Researcher: The target is subunit IIB of a PTS sugar transporter from Cryobacterium, possibly just one domain of it, and the binder is a nanobody.

Target sequence: MKIITTCGMGFGTSLMLLMELQSIGAKHGIAIEGEALDISSVHGQNCDAIFGSNEIVKSLDGITVPVVGIKNILDKAEIEAKLLELIKSTGSEKG

Starting nanobody: QVQLVESGGGSVQPGESLRLSCQASGRDSNLLTMAWYRQAPGKQRELVARITFAGSTKYGDSAWGRFTISRDNTRNTVYLQMTSLNVEDTAVYYCNGNLYLGDDDSDAGGYWGRGTQVTVSS

The predicted pose of the binder on its target:
Amino acid sequence: MKIITTCGMGFGTSLMLLMELQSIGAKHGIAIEGEALDISSVHGQNCDAIFGSNEIVKSLDGITVPVVGIKNILDKAEIEAKLLELIKSTGSEKG
Amino acid sequence: QVQLVESGGGSVQPGESLRLSCQASGRDSNLLTMAWYRQAPGKQRELVARITFAGSTKYGDSAWGRFTISRDNTRNTVYLQMTSLNVEDTAVYYCNGNLYLGDDDSDAGGYWGRGTQVTVSS
Repeated sequence: MKIITTCGMGFGTSLMLLMELQSIGAKHGIAIEGEALDISSVHGQNCDAIFGSNEIVKSLDGITVPVVGIKNILDKAEIEAKLLELIKSTGSEKG
Repeated sequence: QVQLVESGGGSVQPGESLRLSCQASGRDSNLLTMAWYRQAPGKQRELVARITFAGSTKYGDSAWGRFTISRDNTRNTVYLQMTSLNVEDTAVYYCNGNLYLGDDDSDAGGYWGRGTQVTVSS
């Protein structure tokens, strides 16, 4: 699964979110690849989903993949819950 | 790529109930957020209710206490149970679905149905 992370608080924040997603994925047996990108670089990227802070990803338009907003990027439980909800909605566990 | 098809609309008398259904189909039809909107003649479209894949709900002001949104994720179907209908509920009801999961409303990646008419008259 390829995920792009984008947060408006700099590259460190986006990278931290990506690393947490990869850690959660590994715990659940799901390989997560991806990139932390600035918001200006997100359009046209080939990915399965975009994660970021609510205020940043809410403003995205023209996106044809799932977009997941995180309220508190330090809240690991929130990140896990939303990642698992996305995975279930895509049917990854079904086939 | 996703098609939304509403059903269950019709004409009823004040105080009666209706249940609307909206089924999503097509490629990637497992929508993260689904919602019902309505538009009465000469009025702006307004949110009636929305529900996330995990079952979190939000209701518009017009729906409080009378309408219930629910979804069946195995059938990709969202429902609106409307009770205690009155003439002011007369509108076209639209199904909406999108790929956004967050804490704010968004129509990013959104799909709309054609609408189903609900008419409440004595």

Where do they meet?

Modeller: At a target strand, V67 to G69, and the helices and loops around it. The nanobody's CDR3 pairs with that strand through the backbones of L99 and L101, while CDR2 rests against target E85. Numbering is sequential along each chain, with no antibody scheme. All structures and outcomes here are computed predictions, untested by experiment.

Researcher: Should I expect L99F with D103Y to boost binding?

Modeller: No, expect a steep decline. In the starting CDR3, L99 lies against target V65 and P66, and D103 forms a salt bridge with target K82. The mutant cannot be placed reliably, and neither swap can be singled out.

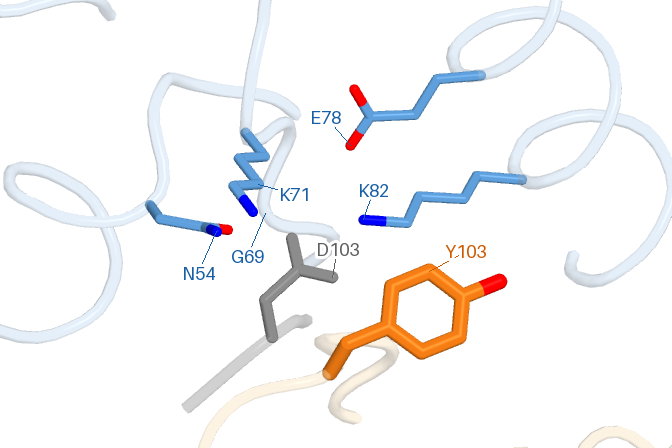
D103Y near target N54, G69, K71, E78 and K82, with the old side chain gray, the new one orange and target residues blue. These views use one predicted model apiece and draw its polar contacts as dashes; the text follows the consensus of the predictions, so the two can differ.

Researcher: What is the expected affinity change for N30D?

Modeller: None to speak of. This CDR1 residue loses its hydrogen bond to the backbone of target S89, while binder S106 gains one to the backbone of target K58. The changes may offset each other. The starting design remains the baseline.

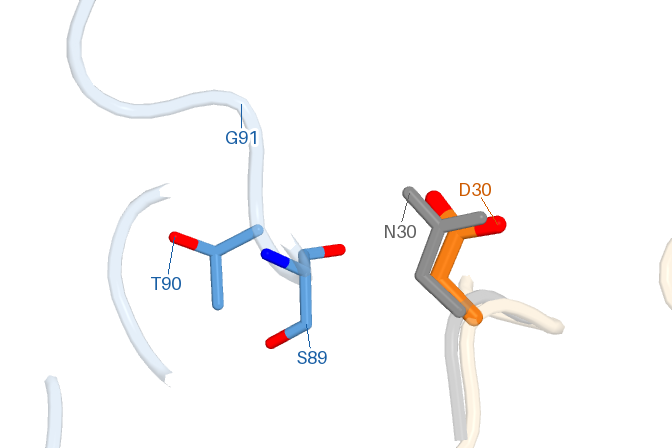
N30D beside target S89, T90 and G91.

Researcher: Is L99P favourable or unfavourable for binding?

Modeller: Unfavourable, by prediction. A backbone hydrogen bond with target V67 survives, but the packing against target V65 and P66 goes. Proline's compact ring probably cannot cover the surface that leucine reaches.

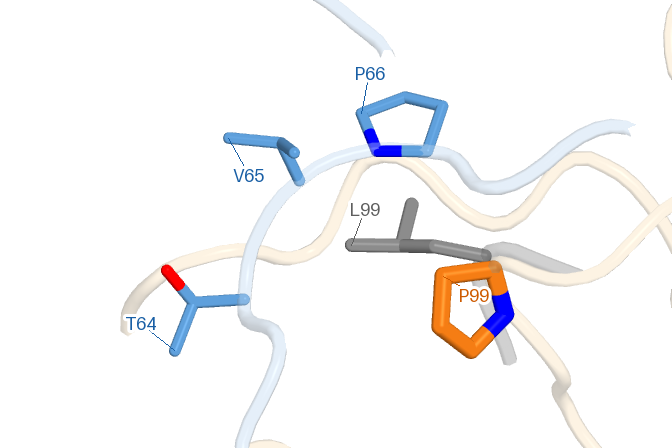
L99P beside target T64, V65 and P66.

Researcher: Should D103E strengthen binding?

Modeller: Yes, a boost is likely, and this becomes the baseline. Glutamate keeps the salt bridge to target K82 and the packing against target N54 and K71, while its hydrogen bond to N54 now involves backbone. Binder D104 and S106 gain hydrogen bonds to target N54 and K58, respectively. The extra methylene may let the loop settle while the charge stays paired.

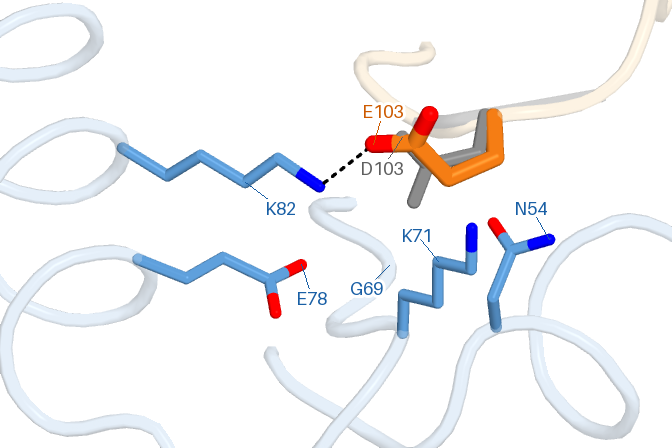
D103E among target N54, G69, K71, E78 and K82.

Researcher: What affinity change is expected from E103H?

Modeller: A large decrease, with no dependable pose. Histidine lacks the negative charge that pairs with target K82, and its ring may fit poorly here.

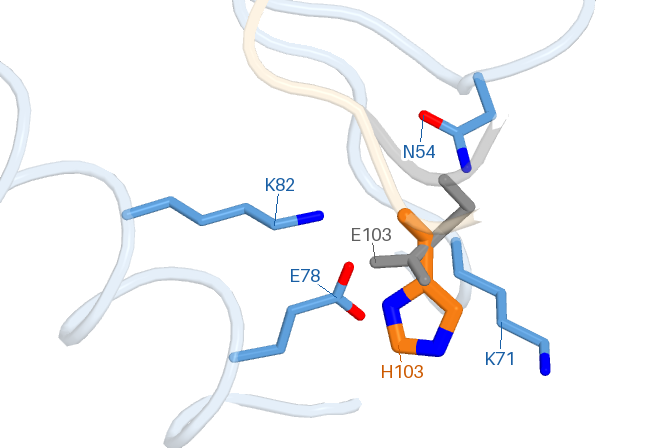
E103H among target N54, K71, E78 and K82.

Researcher: Is A54V with E103D favourable or unfavourable?

Modeller: It is predicted to be unfavourable. In CDR2, valine reaches target K88 but loses alanine's backbone hydrogen bond to target E85. Aspartate keeps the salt bridge but stops packing against target N54. Since E103D undoes an earlier gain, valine's own effect is unclear.

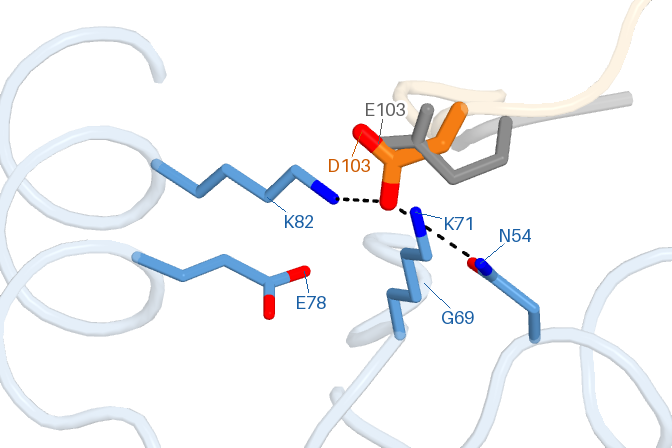
E103D among target N54, G69, K71, E78 and K82.

Researcher: Should I expect a boost from F53I?

Modeller: No, expect a decline. This CDR2 phenylalanine lies across target E85, K88 and S89, with a backbone hydrogen bond to E85. Isoleucine retains only the S89 contact, suggesting that a broad ring covers this helix better than a branched chain.

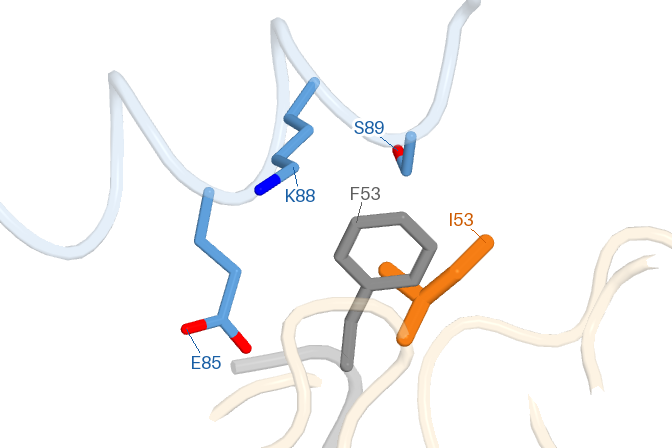
F53I against target E85, K88 and S89.

Researcher: How is affinity expected to change with L32V and E103T?

Modeller: It should fall sharply, and no convincing pose emerges. In the baseline, L32 of CDR1 touches target P66 and L86. Valine shortens that hydrophobic reach, while threonine removes the charge facing target K82. Either or both could be responsible.

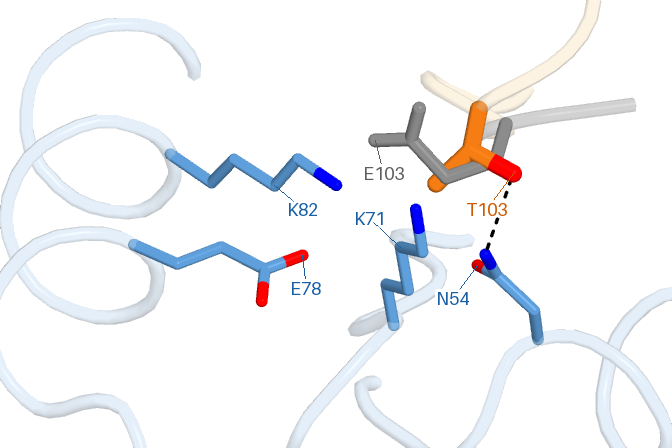
E103T among target N54, K71, E78 and K82.

Researcher: Does A108I look favourable or unfavourable?

Modeller: Favourable in the prediction, so it joins E103 in the baseline. This CDR3 alanine only grazes target L60, whereas isoleucine nestles against target K58, I63 and V67. It seems to fill a largely hydrophobic patch beside the strand. Binder L99 also picks up target T64.

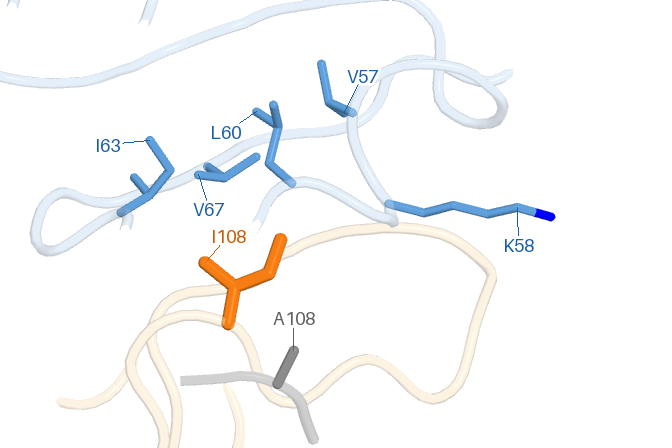
A108I near target V57, K58, L60, I63 and V67, with the old binder laid onto the new pose.

Researcher: Should F53I together with L101I improve binding?

Modeller: No, expect a large decline. In CDR3, I101 preserves leucine's strand pairing and its packing against target V68, K82 and E85. I53 again keeps only target S89, and binder L32 loses target L86. F53I is already unfavourable alone, but the contacts do not show whether L101I adds to the cost.

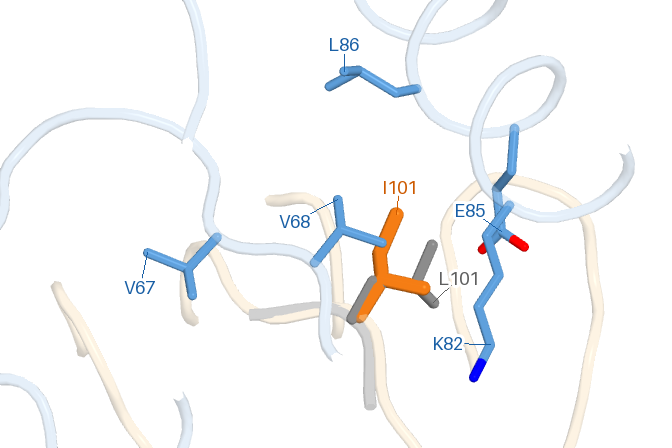
L101I among target V67, V68, K82, E85 and L86.

Researcher: What is the expected affinity change for G102D?

Modeller: A large decrease, leaving no trustworthy pose. This CDR3 glycine sits close to target N54, G69 and K82. There may be no room for a side chain, or the loop may need glycine's backbone freedom.

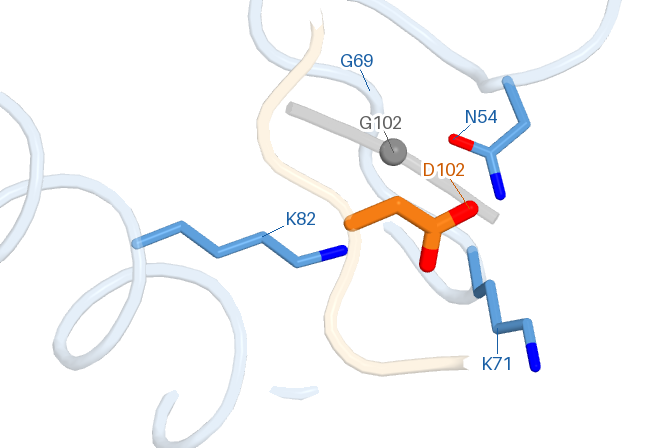
G102D near target N54, G69, K71 and K82.

Researcher: Is D28N with A54L favourable or unfavourable?

Modeller: Favourable, as modelled, and both enter the baseline. Leucine keeps alanine's contacts with target E85, including the backbone hydrogen bond, and extends to target L84 and K88, although binder F53 stops packing against E85. Position 28 in CDR1 has no lasting target contact before or after. Wider coverage of the helix is a plausible explanation, but neither swap is isolated.

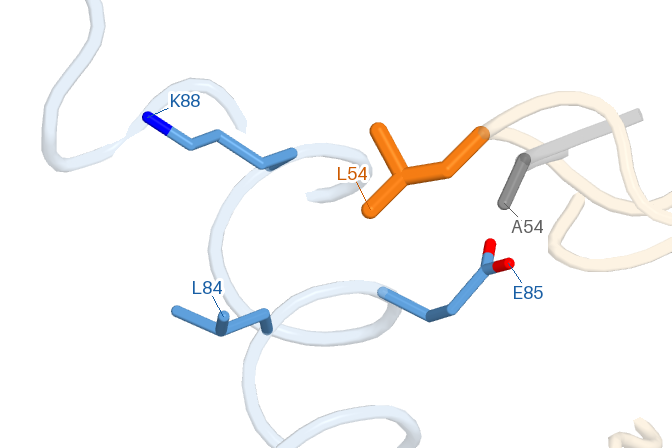
A54L against target L84, E85 and K88.

Researcher: Should I expect L54K with G55Y to boost binding?

Modeller: No, expect a severe drop, with no reliable placement. Lysine puts a charge where leucine meets target L84 and K88, and tyrosine adds bulk where glycine just brushes target E85. Repulsion or crowding could be the cause.

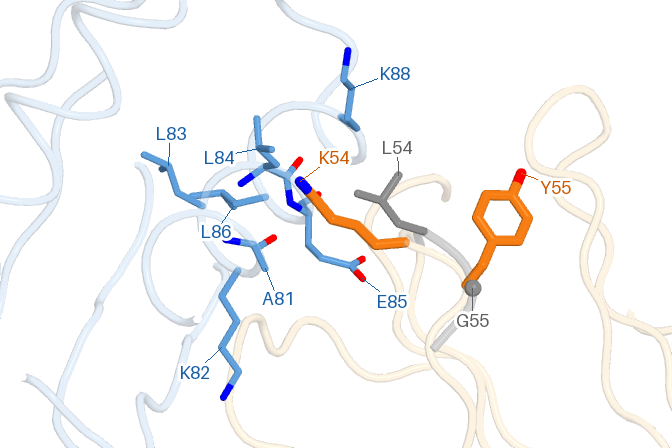
L54K and G55Y near target A81 to L86 and K88, with the mutant laid onto the earlier design's pose.

Researcher: What affinity change do you expect from T52R with D104Q?

Modeller: A large decrease. Binder T52 hydrogen-bonds to target E85, which arginine hardly contacts despite its opposite charge. Glutamine gives up D104's salt bridge to target K58 and hydrogen bond to target N54, and neighbouring binder E103 loses its hold on N54 too. Both CDR2 and CDR3 shed polar contacts, so the cost may be shared.

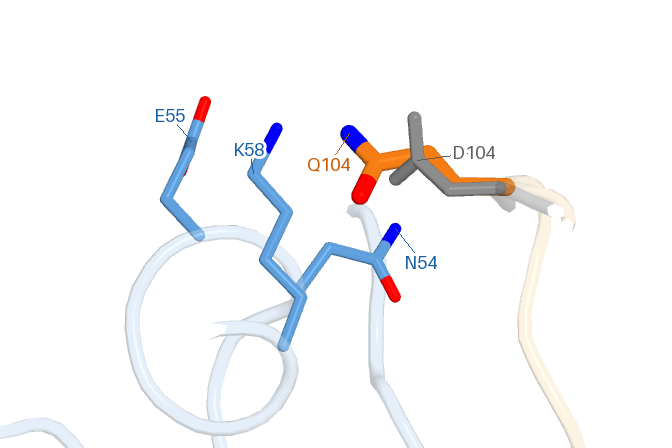
D104Q beside target N54, E55 and K58.

Researcher: Is N30V favourable or unfavourable for binding?

Modeller: Strongly unfavourable, by prediction. In this baseline, asparagine only skims target S89, and valine only skims target P66, which explains little. Farther away, binder L54 loses target L84, and binder E103 and D104 lose their hydrogen bonds to target N54. Valine may reshape CDR1 and shift the whole nanobody.

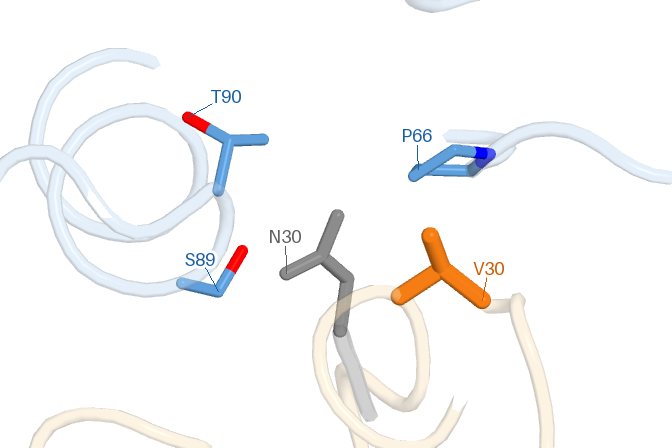
N30V near target P66, S89 and T90.

Researcher: Should N30R boost binding?

Modeller: No, expect no change. Arginine replaces the faint contact with target S89 by a hydrogen bond to the backbone of target K88. A bond at the rim may gain little over bonding to water. The baseline keeps N30.

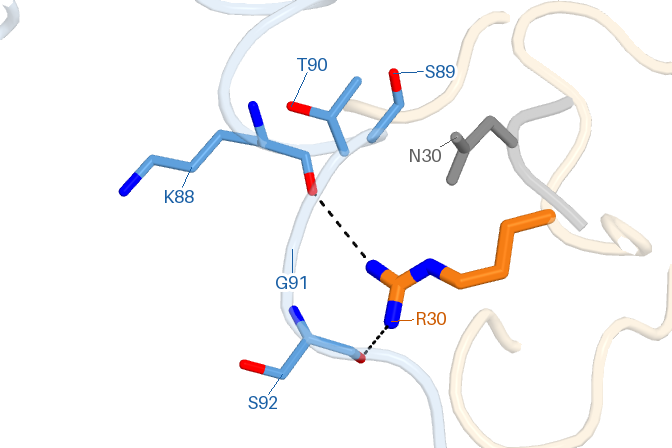
N30R beside target K88, S89, T90, G91 and S92.

Researcher: What is the expected affinity change for E103Y?

Modeller: A decrease. Tyrosine keeps the contacts with target N54 and K71 and hydrogen-bonds to target E78, whose charge may repel glutamate. However, the salt bridge to target K82 disappears, and binder I108 loses target I63. A ring can fit here, but the new bond apparently does not repay those losses.

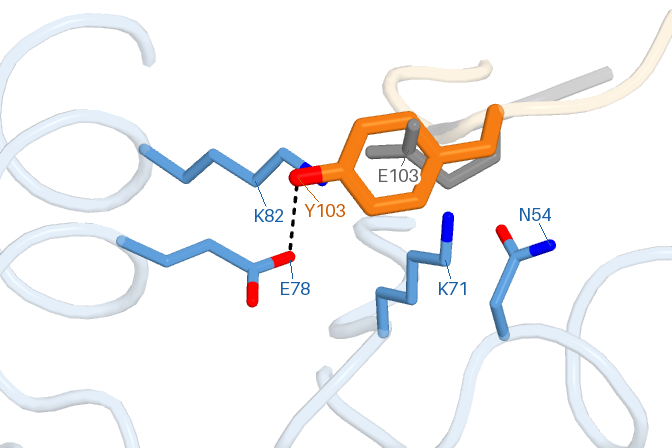
E103Y among target N54, K71, E78 and K82.

Researcher: Which design comes out best overall?

Modeller: The one carrying D28N, A54L, D103E and A108I. It is predicted to bind far better than the start, and its interface is modelled with confidence.

Final sequence: QVQLVESGGGSVQPGESLRLSCQASGRNSNLLTMAWYRQAPGKQRELVARITFLGSTKYGDSAWGRFTISRDNTRNTVYLQMTSLNVEDTAVYYCNGNLYLGEDDSDIGGYWGRGTQVTVSS

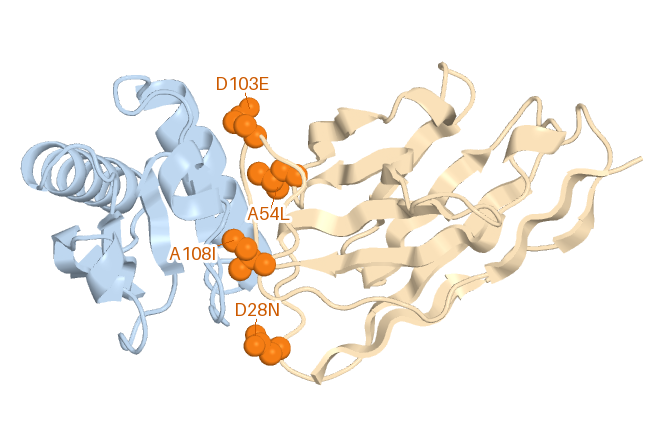
The whole final complex, with the target pale blue, the binder pale orange and side chains that differ from the start as orange spheres.

Researcher: So what does this target want from a binder?

Modeller: The predictions favour a CDR3 paired with the target strand and supported by hydrophobic side chains: leucines at 99 and 101, and isoleucine at 108 against target I63 and V67. They favour acids facing the lysines, with binder E103 at target K82 and binder D104 at target K58. At 103, glutamate beats aspartate, histidine and tyrosine.

Along the target helix around E85, the preferred CDR2 offers a small hydrogen-bonding side chain at 52, an aromatic ring at 53 and leucine at 54, while L32 in CDR1 covers target P66. The evidence for binder positions 32, 52, 54, 101 and 104 is less certain, since it comes from paired swaps.

The predictions argue against proline at 99, aspartate in place of glycine at 102, isoleucine at 53, and lysine at 54 combined with tyrosine at 55. At binder position 30, they tolerate polar or charged side chains, whether asparagine, aspartate or arginine, and strongly disfavour valine.